# Designing a minibinder against a Burkholderiales thioesterase domain-containing protein

Target sequence: MTMKVSTPLRDYLALRFVAVEPEGVRMQLELRDQHLNQAGTLHGGVVTTMIDIACAIAVRAYVDGTQPGPCEPEPEAGRPVVTLMLNTSFLETARRGMVTVTAQRRGGGARIHFATAQVTDDAGRLLASGDGSYTLRPRARHADLALPAA

Starting binder sequence: ELSEEEEEEIMRFMKEIARELLENERKGIVSHYTEEQMIRIGVNAFIVAKDGYLENPEEYEKLYRRFEKLYKRLQ

The two are predicted to dock like this:
């Protein structure tokens, strides 16, 4: 079975990869009913999911050395990116239109990567910001260290 | 039970993670994270490196305490 670039969650949200750019990885979605809370505004969980996915892709792009452009780094080309911690600040609401997340790898080392993201509406207004920490499954000897069951 | 060799390898691996985290803290990249958050990031990275799952909360607490002691010693 060939693993595809997207996942069922990304497909359900219609969250689209746009590009790797100098200012970061950019993704977008058009707001529809499934993105809204009971008050008819962009659901905080959707915002957090956008931040997490975009940050993970920014880490992948960094690790793979992905050049700026419209090609999304493939998850199958490397080890899976796993979220270790995720923080979100909710600043403004949105009800309609295009929402964009832009994410940047900010630092880290060989094992742990830190990324930030900003979520904006089509007028450029900042709706949310966040950051996360990520790791890839280590290769080589460190990946083989077994923990006892308990 | 873990062998002495297995325990030494676990300690080396935890030290590598802790040193990386401390370097990023020194650079100011994660200045908004608390020490507890940094320790949890390290523990979670260790768990992912193994198999990504623990069977019960007591295992997590033991790993947390072990990593916390190491992290503080290396500061």
């Amino acid at each position: 079975m060939t693993m595809k670039v997207s996942t069922p969650l990304r497909d359900y949200l219609a969250l689209r990869f746009v590009a790797v750019e100098p200012e970061g990885v950019r993704m977008q979605l058009e707001l529809r009913d499934q993105h809204l809370n009971q008050a008819g505004t962009l659901h905080g969980g959707v915002v957090t999911t956008m931040i997490d996915i975009a940050c993970a892709i920014a880490v992948r792009a960094y690790v793979d050395g992905t050049q700026p452009g419209p090609c999304e780094p493939e998850p199958e080309a490397g080890r899976p990116v796993v979220t270790l911690m995720l923080n979100t600040s909710f600043l403004e609401t949105a009800r309609r239109g295009m929402v964009t997340v832009t994410a940047q790898r900010r630092g880290g080392g060989a094992r742990i990567h830190f990324a930030t993201a900003q979520v904006t509406d089509d007028a450029g207004r900042l709706l949310a910001s966040g950051d996360g920490s990520y790791t890839l499954r280590p290769r080589a000897r460190h990946a083989d260290l077994a923990l006892p069951a308990a | 039970e873990l062998s002495e060799e297995e325990e030494e390898e676990i300690m080396r691996f935890m030290k590598e993670i802790a040193r990386e985290l401390l370097e990023n803290e020194r650079k100011g990249i994660v200045s908004h994270y608390t020490e507890e958050q940094m320790i949890r990031i390290g523990v979670n990275a260790f768990i992912v490196a193994k198999d990504g799952y623990l069977e019960n909360p007591e295992e997590y607490e033991k790993l947390y305490r072990r990593f916390e002691k190491l992290y503080k010693r290396l500061q």

The site on this thioesterase domain-containing protein comprised strands bearing Leu84, Met85, Phe114 and Thr135, a loop from Gly109 to Ile112, and a tail beginning at Arg137. The 75-residue, three-helix binder initially laid helix 1 against the target loop, and helix 2 and the preceding loop across the strands. All structures and binding effects described here were computed, not measured.

## 1. Glu6→Gln/Ile17→Lys/Asn24→Lys/Glu59→Tyr

Binder Asn24 lay against target Gly108 and Phe114, hydrogen bonding to the glycine's backbone. Ile17 grazed the target loop, and neither glutamate made steady contact. Predicted binding was far weaker, and the starting sequence remained the working design. No reliable pose emerged; lysine may have fitted poorly at position 24, but its effect was not isolated.

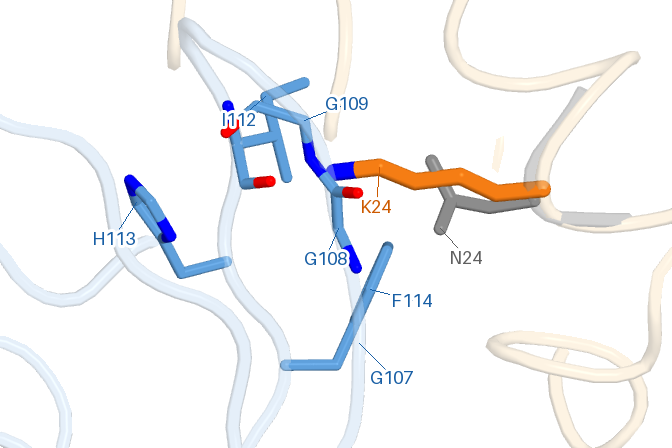
Asn24→Lys overlaid on the earlier pose near target Gly108 and Phe114, with the old side chain gray, the new one orange and target residues blue. Dashes in these pictures mark polar contacts in a single prediction; the text counts only contacts that most of the models share.

## 2. Ala45→Glu

Ala45, in binder helix 2, rested on target Leu84 and Ile112. Computed binding went up, and Glu45 entered the working design. The longer side chain kept both contacts and hydrogen bonded to target Thr135. Its negative charge probably also suited nearby target Arg111.

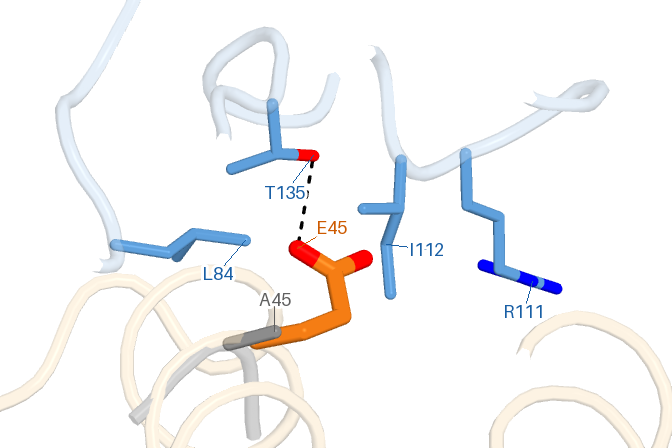
Ala45→Glu among target Leu84, Arg111, Ile112 and Thr135.

## 3. Glu16→Trp

In binder helix 1, Glu16 formed a salt bridge with target Arg111. The mutation was predicted to weaken binding and was dropped. Tryptophan lay against the arginine, but this packing apparently could not replace the attraction between opposite charges.

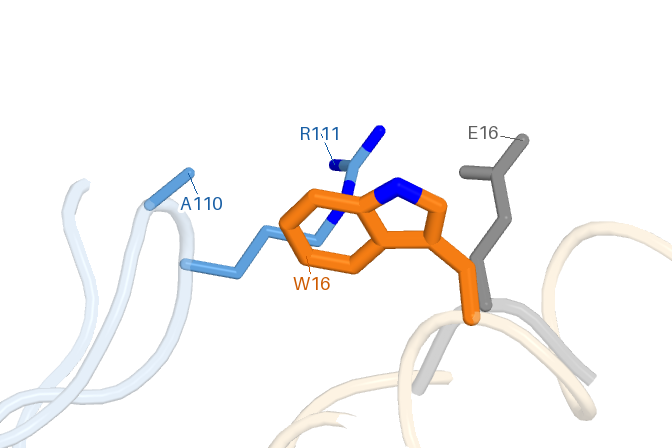
Glu16→Trp beside target Ala110 and Arg111.

## 4. Glu1→Gly/Ile29→Val/His32→Pro/Gly52→Ile

Among these binder loop residues, Ile29 touched target Gly107 and His32 brushed target Asp131, while the others had no steady partner. Predicted binding was stronger, and all four mutations were kept. Val29 added target Phe114, Pro32 settled against Asp131, and Ile52 reached target Leu147. Binder Tyr33 traded a hydrogen bond with the Asp131 side chain for one with the target's Gly132 backbone. Better loop packing may explain the collective gain.

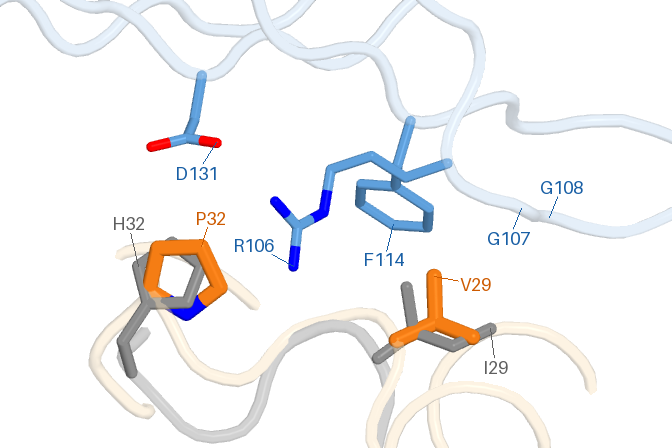
Ile29→Val/His32→Pro with target Gly107, Phe114 and Asp131.

## 5. Asn24→Tyr/Gln37→Thr/Lys62→Tyr/Leu63→Ile

Binder Asn24 contacted target Gly108 and Phe114, and Gln37 met target Met85. In helix 3, Lys62 grazed target Ala149 and Leu63 touched target Leu147. Computed binding fell sharply, so the variant was discarded. It could not be placed confidently, leaving crowding by the bulky Tyr24 as only one possible cause.

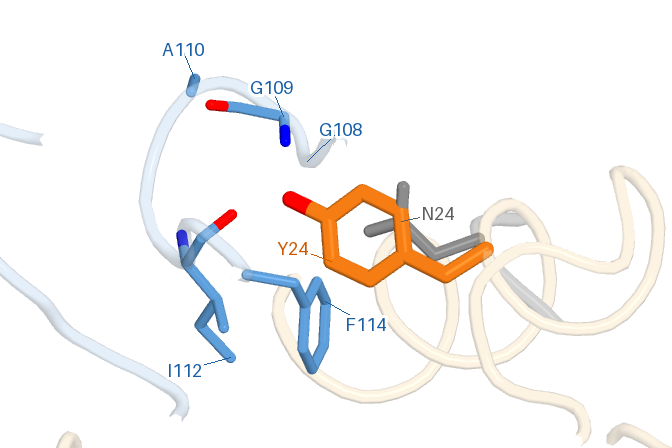
Asn24→Tyr superimposed on the earlier pose beside target Gly108, Ile112 and Phe114.

## 6. Phe13→Pro/Val29→Met/Gln37→Asn/Asp51→Glu

Binder Phe13 leaned on target Arg111, Val29 on target Gly107 and Phe114, and Gln37 on target Met85. Asp51 formed a salt bridge with target Arg137. This set was predicted to weaken binding greatly and was not kept. Pro13 and Met29 made only glancing contact, and Glu51 touched target Pro138 without the salt bridge. Proline, lacking a backbone hydrogen-bond donor, may also have disrupted helix 1.

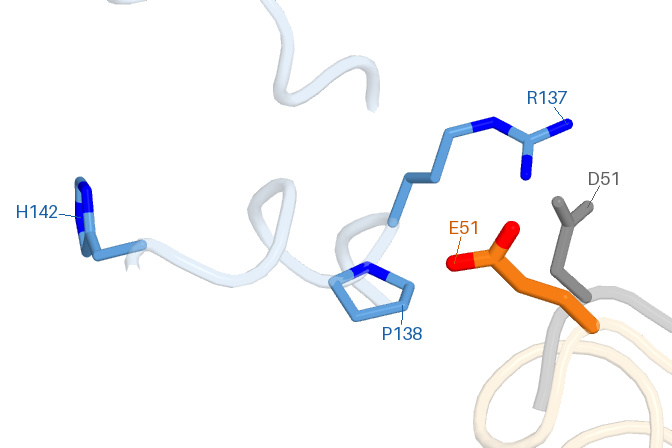
Asp51→Glu near target Arg137, Pro138 and His142.

## 7. Phe13→Ile/Asp51→Gly/Lys62→Tyr

Binder Phe13 and Asp51 engaged target Arg111 and Arg137, respectively, while Lys62 skimmed the tail. Predicted binding was essentially unchanged, and the working design stood. The Arg137 salt bridge disappeared, but Tyr62 met target Leu147 and Pro148, and binder Glu45 paired with Arg111. Gains and losses may have cancelled.

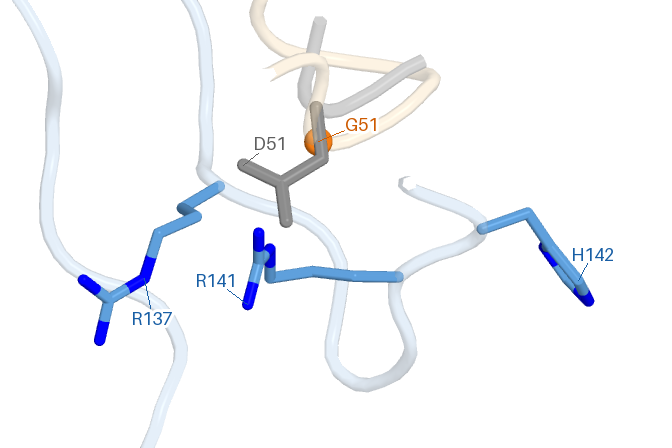
Asp51→Gly near target Arg137, Arg141 and His142.

## 8. Phe46→Glu/Val48→Thr/Lys50→Val

In binder helix 2, Val48 sat against target Val82 and Thr135, Lys50 brushed target Leu145, and Phe46 had no steady target contact. Computed binding dropped steeply, and the mutations were set aside. With no dependable pose, the cause was uncertain, although making two nonpolar positions polar could have harmed the interface or the fold.

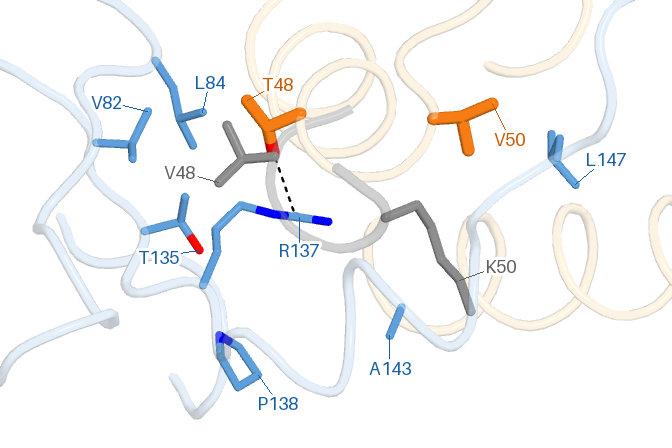
Val48→Thr/Lys50→Val with target Val82, Thr135 and Arg137.

## 9. Val30→Ile

Binder loop residue Val30 rested against target Phe114. Predicted binding was weaker, so valine stayed. Isoleucine, though larger, made no lasting target contact, suggesting that the loop could not seat the extra carbon against the ring.

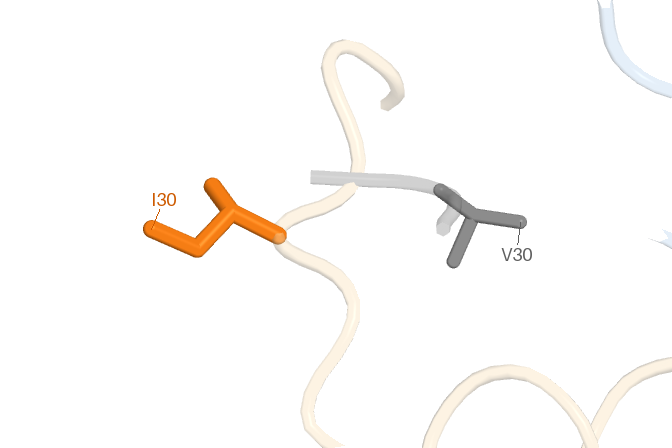
Val30→Ile, with the old binder overlaid on the new pose and no target residue close enough to draw.

## 10. Glu45→Ala/Val48→Gln/Glu59→Gln/Lys62→Tyr

Binder Glu45 hydrogen bonded to target Thr135, Val48 touched target Val82 and Thr135, and Glu59 and Lys62 skimmed the tail. The combination was predicted to weaken binding substantially and was rejected. Gln59 and Tyr62 gained tail contacts, but the bond to Thr135 vanished, as did binder Asn44's bond to the target's Leu84 backbone. Losses along helix 2 probably outweighed the additions.

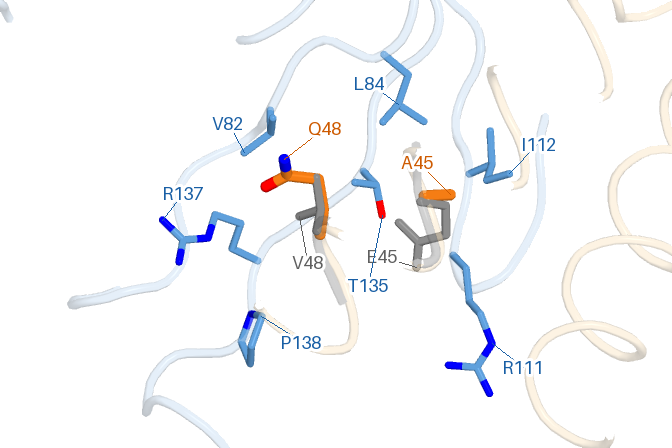
Glu45→Ala/Val48→Gln with target Val82, Ile112, Thr135 and Arg137.

## 11. Ile41→Thr/Glu45→Arg/Asp51→Pro/Glu59→Ser

Binder Ile41 nestled among target Leu84, Met85, Ile112 and Ser133. Glu45 and Asp51 bonded to target Thr135 and Arg137, respectively, and Glu59 grazed the tail. Predicted binding was much weaker, and nothing was carried forward. Arg45 still bonded to Thr135 but brought positive charge beside target Arg111. Thr41 bonded to Ser133 but lost Met85, and Pro51 lost the salt bridge. Repulsion and reduced packing plausibly both contributed.

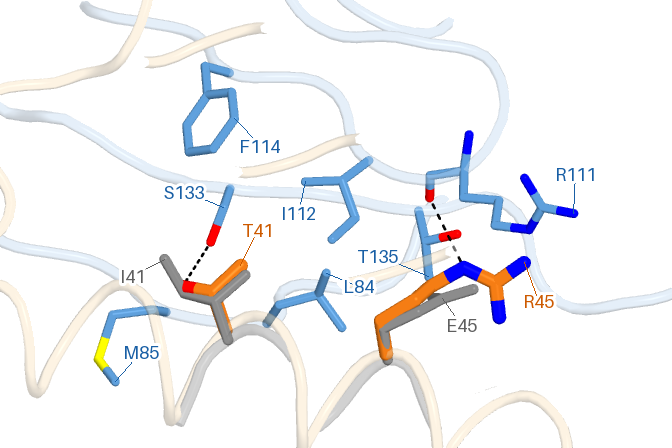
Ile41→Thr/Glu45→Arg among target Met85, Arg111, Ser133 and Thr135.

## 12. Met38→Leu

Met38, in binder helix 2, had no steady partner on the target. Computed binding stayed about level, and methionine was retained. Leucine likewise made no steady contact, consistent with a conservative exchange outside the interface.

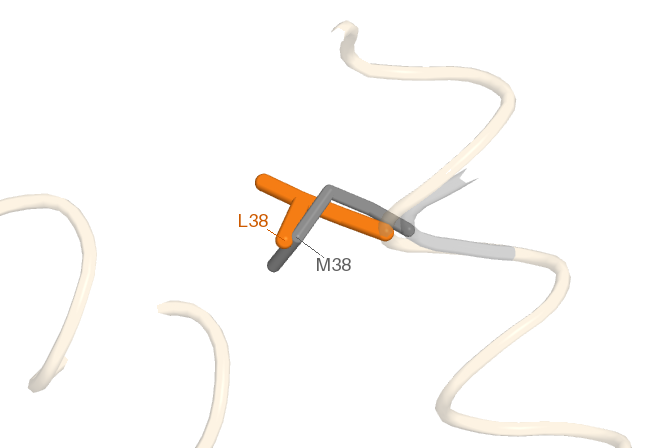
Met38→Leu, with no target residue near enough to show.

## 13. Glu45→Ile

Binder Glu45 lay against target Ile112 and hydrogen bonded to target Thr135. This single mutation was predicted to weaken binding severely and was discarded. No trustworthy pose resulted. Isoleucine offers neither a side-chain hydrogen bond nor a negative charge, suggesting that nonpolar bulk was insufficient here.

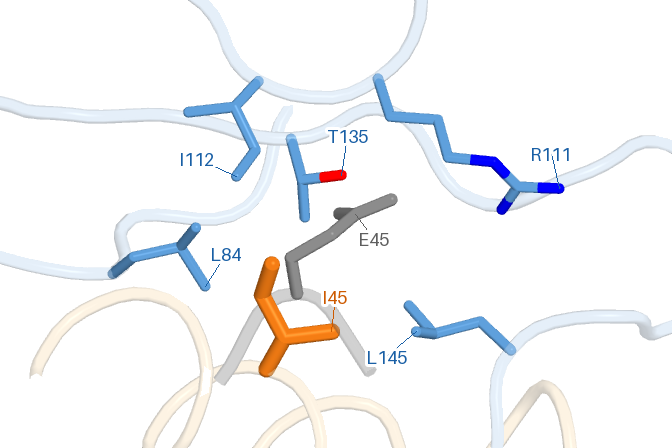
Glu45→Ile with target Leu84, Arg111, Ile112 and Thr135.

## 14. Val30→Thr/Tyr33→Phe/Phe46→Leu

Binder Tyr33 contacted target Met85, Phe114 and Asp131 and hydrogen bonded to the target backbone at Asp131 and Gly132. Val30 also touched Phe114, while Phe46 had no steady target contact. Computed binding rose, and all three mutations joined the working design. Thr30 kept its contact, and Phe33 extended the ring's packing to target Asn87 and Gly132. Removing the hydroxyl may have let the ring sit better, though this mutation was not tested alone.

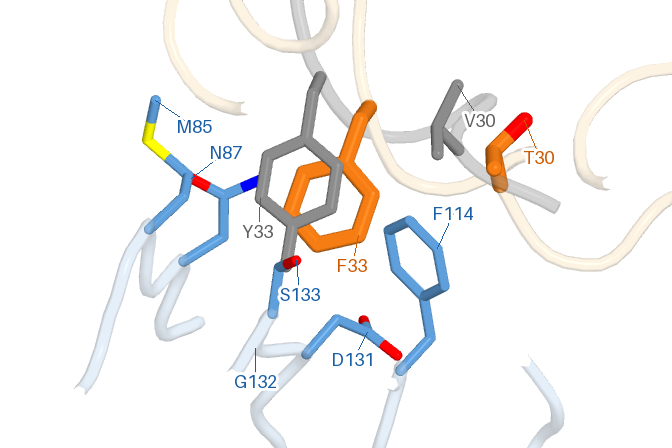
Val30→Thr/Tyr33→Phe with target Met85, Asn87, Phe114 and Asp131.

## 15. Glu9→Phe/Phe33→Leu/Ala49→Met

Binder Phe33 spanned the target strands around Met85 and Phe114, Ala49 brushed target Pro138, and Glu9 had no steady contact. Predicted binding was far weaker, leaving the working design as it was. Phe9 and Met49 met target Asp144 and Pro138, respectively, but Leu33 scarcely reached the strands, and neighboring contacts were lost. The broad aromatic ring probably supported that patch.

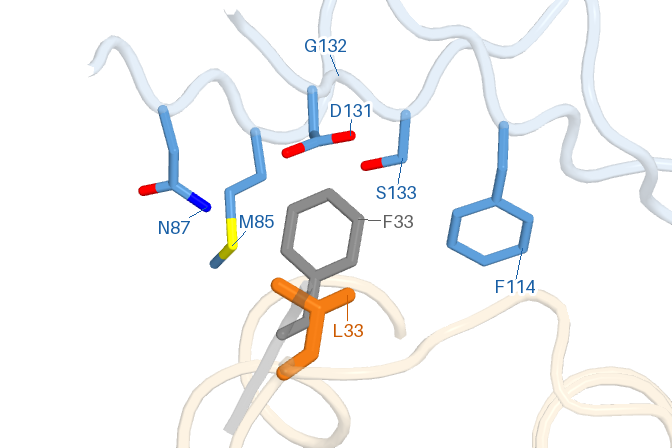
Phe33→Leu with target Met85, Asn87 and Phe114.

## 16. Asp51→Glu

Binder loop residue Asp51 formed a salt bridge with target Arg137. Computed binding hardly changed, and aspartate stayed. Glu51 made no steady contact, implying that the bridge contributed little.

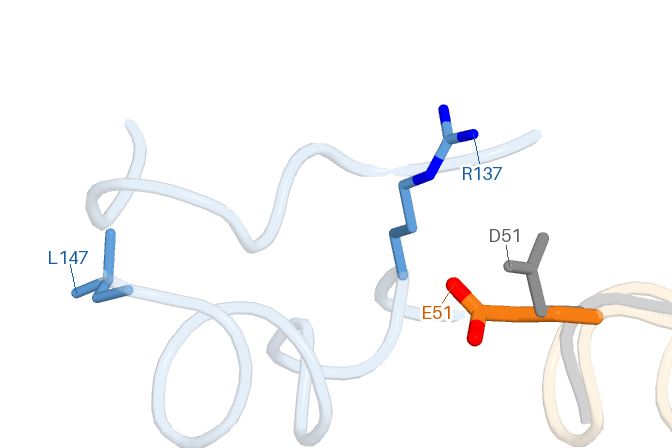
Asp51→Glu near target Arg137 and Leu147.

## 17. Met38→Leu/Lys50→Met/Glu59→Gln/Lys62→Tyr

Binder Lys50 now grazed target Arg141, and the other three residues lacked steady target contacts. Together the mutations were predicted to strengthen binding, and they were adopted. Gln59 hydrogen bonded to the backbone of target Leu147, Tyr62 covered target Leu147 and Pro148, and Leu38 reached target Phe114. Met50 only brushed the tail. Since Met38→Leu alone had been neutral earlier, a firmer hold on the tail seemed the likelier explanation.

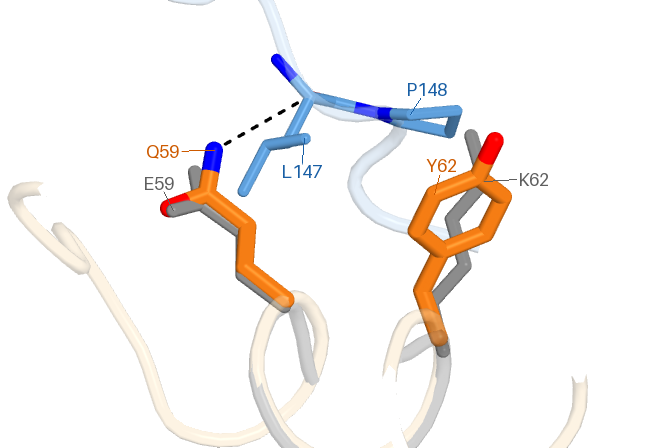
Glu59→Gln/Lys62→Tyr beside target Leu147 and Pro148, with the old binder overlaid on the new pose.

## 18. Leu38→Phe/Ile41→Met/Glu58→Phe/Gln59→Tyr

Binder Leu38 touched target Phe114, and Ile41 sat between the target strands and Ile112. Glu58 met target Ala149, and Gln59 bonded to target Leu147. Computed binding went down sharply, and the variant was dropped. Phe38 and Met41 kept their partners, but Tyr59 lost the backbone hydrogen bond and Phe58 hardly reached the tail. Crowding along helix 2 and a looser hold on the tail were both possible causes.

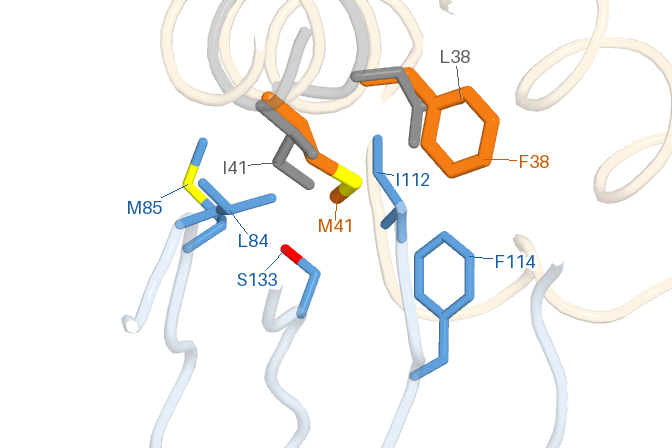
Leu38→Phe/Ile41→Met among target Leu84, Met85, Ile112 and Phe114.

## The final design and the target's preferences

Variant 17 was the best design, with predicted binding far stronger than at the start and a confidently modelled interface. It combined the mutations of variants 2, 4, 14 and 17.

Final binder sequence: GLSEEEEEEIMRFMKEIARELLENERKGVTSPFTEEQLIRIGVNELIVAMDIYLENPEQYEYLYRRFEKLYKRLQ

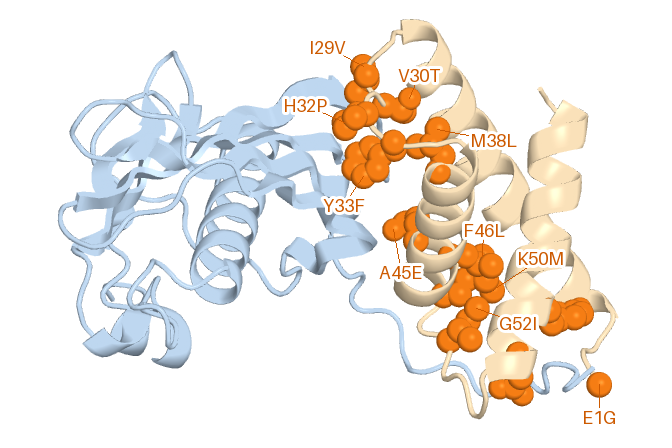
The final complex, with the target pale blue, the binder pale orange and side chains differing from the start as orange spheres.

Around the target's Arg111 loop, the predictions favored acidic binder residues: Glu16 for its salt bridge, Glu45 for both Arg111 and target Thr135, and the unvaried Glu20 for backbone hydrogen bonds. Across the strands, they favored an aromatic ring at binder position 33, nonpolar Ile41 and Val48, and compact residues at 24, 29 and 30. Along the target's tail, they favored a hydrogen-bonding Gln59 with an aromatic Tyr62 on the binder, provided the helix 2 contacts survived.

Single mutations argued against tryptophan at binder position 16, isoleucine at 30, and alanine or isoleucine at 45. Combined mutations argued, less decisively, against proline in helix 1, large residues at 24, loss of the ring at 33, polar replacements at 41 and 48, and positive charge beside target Arg111.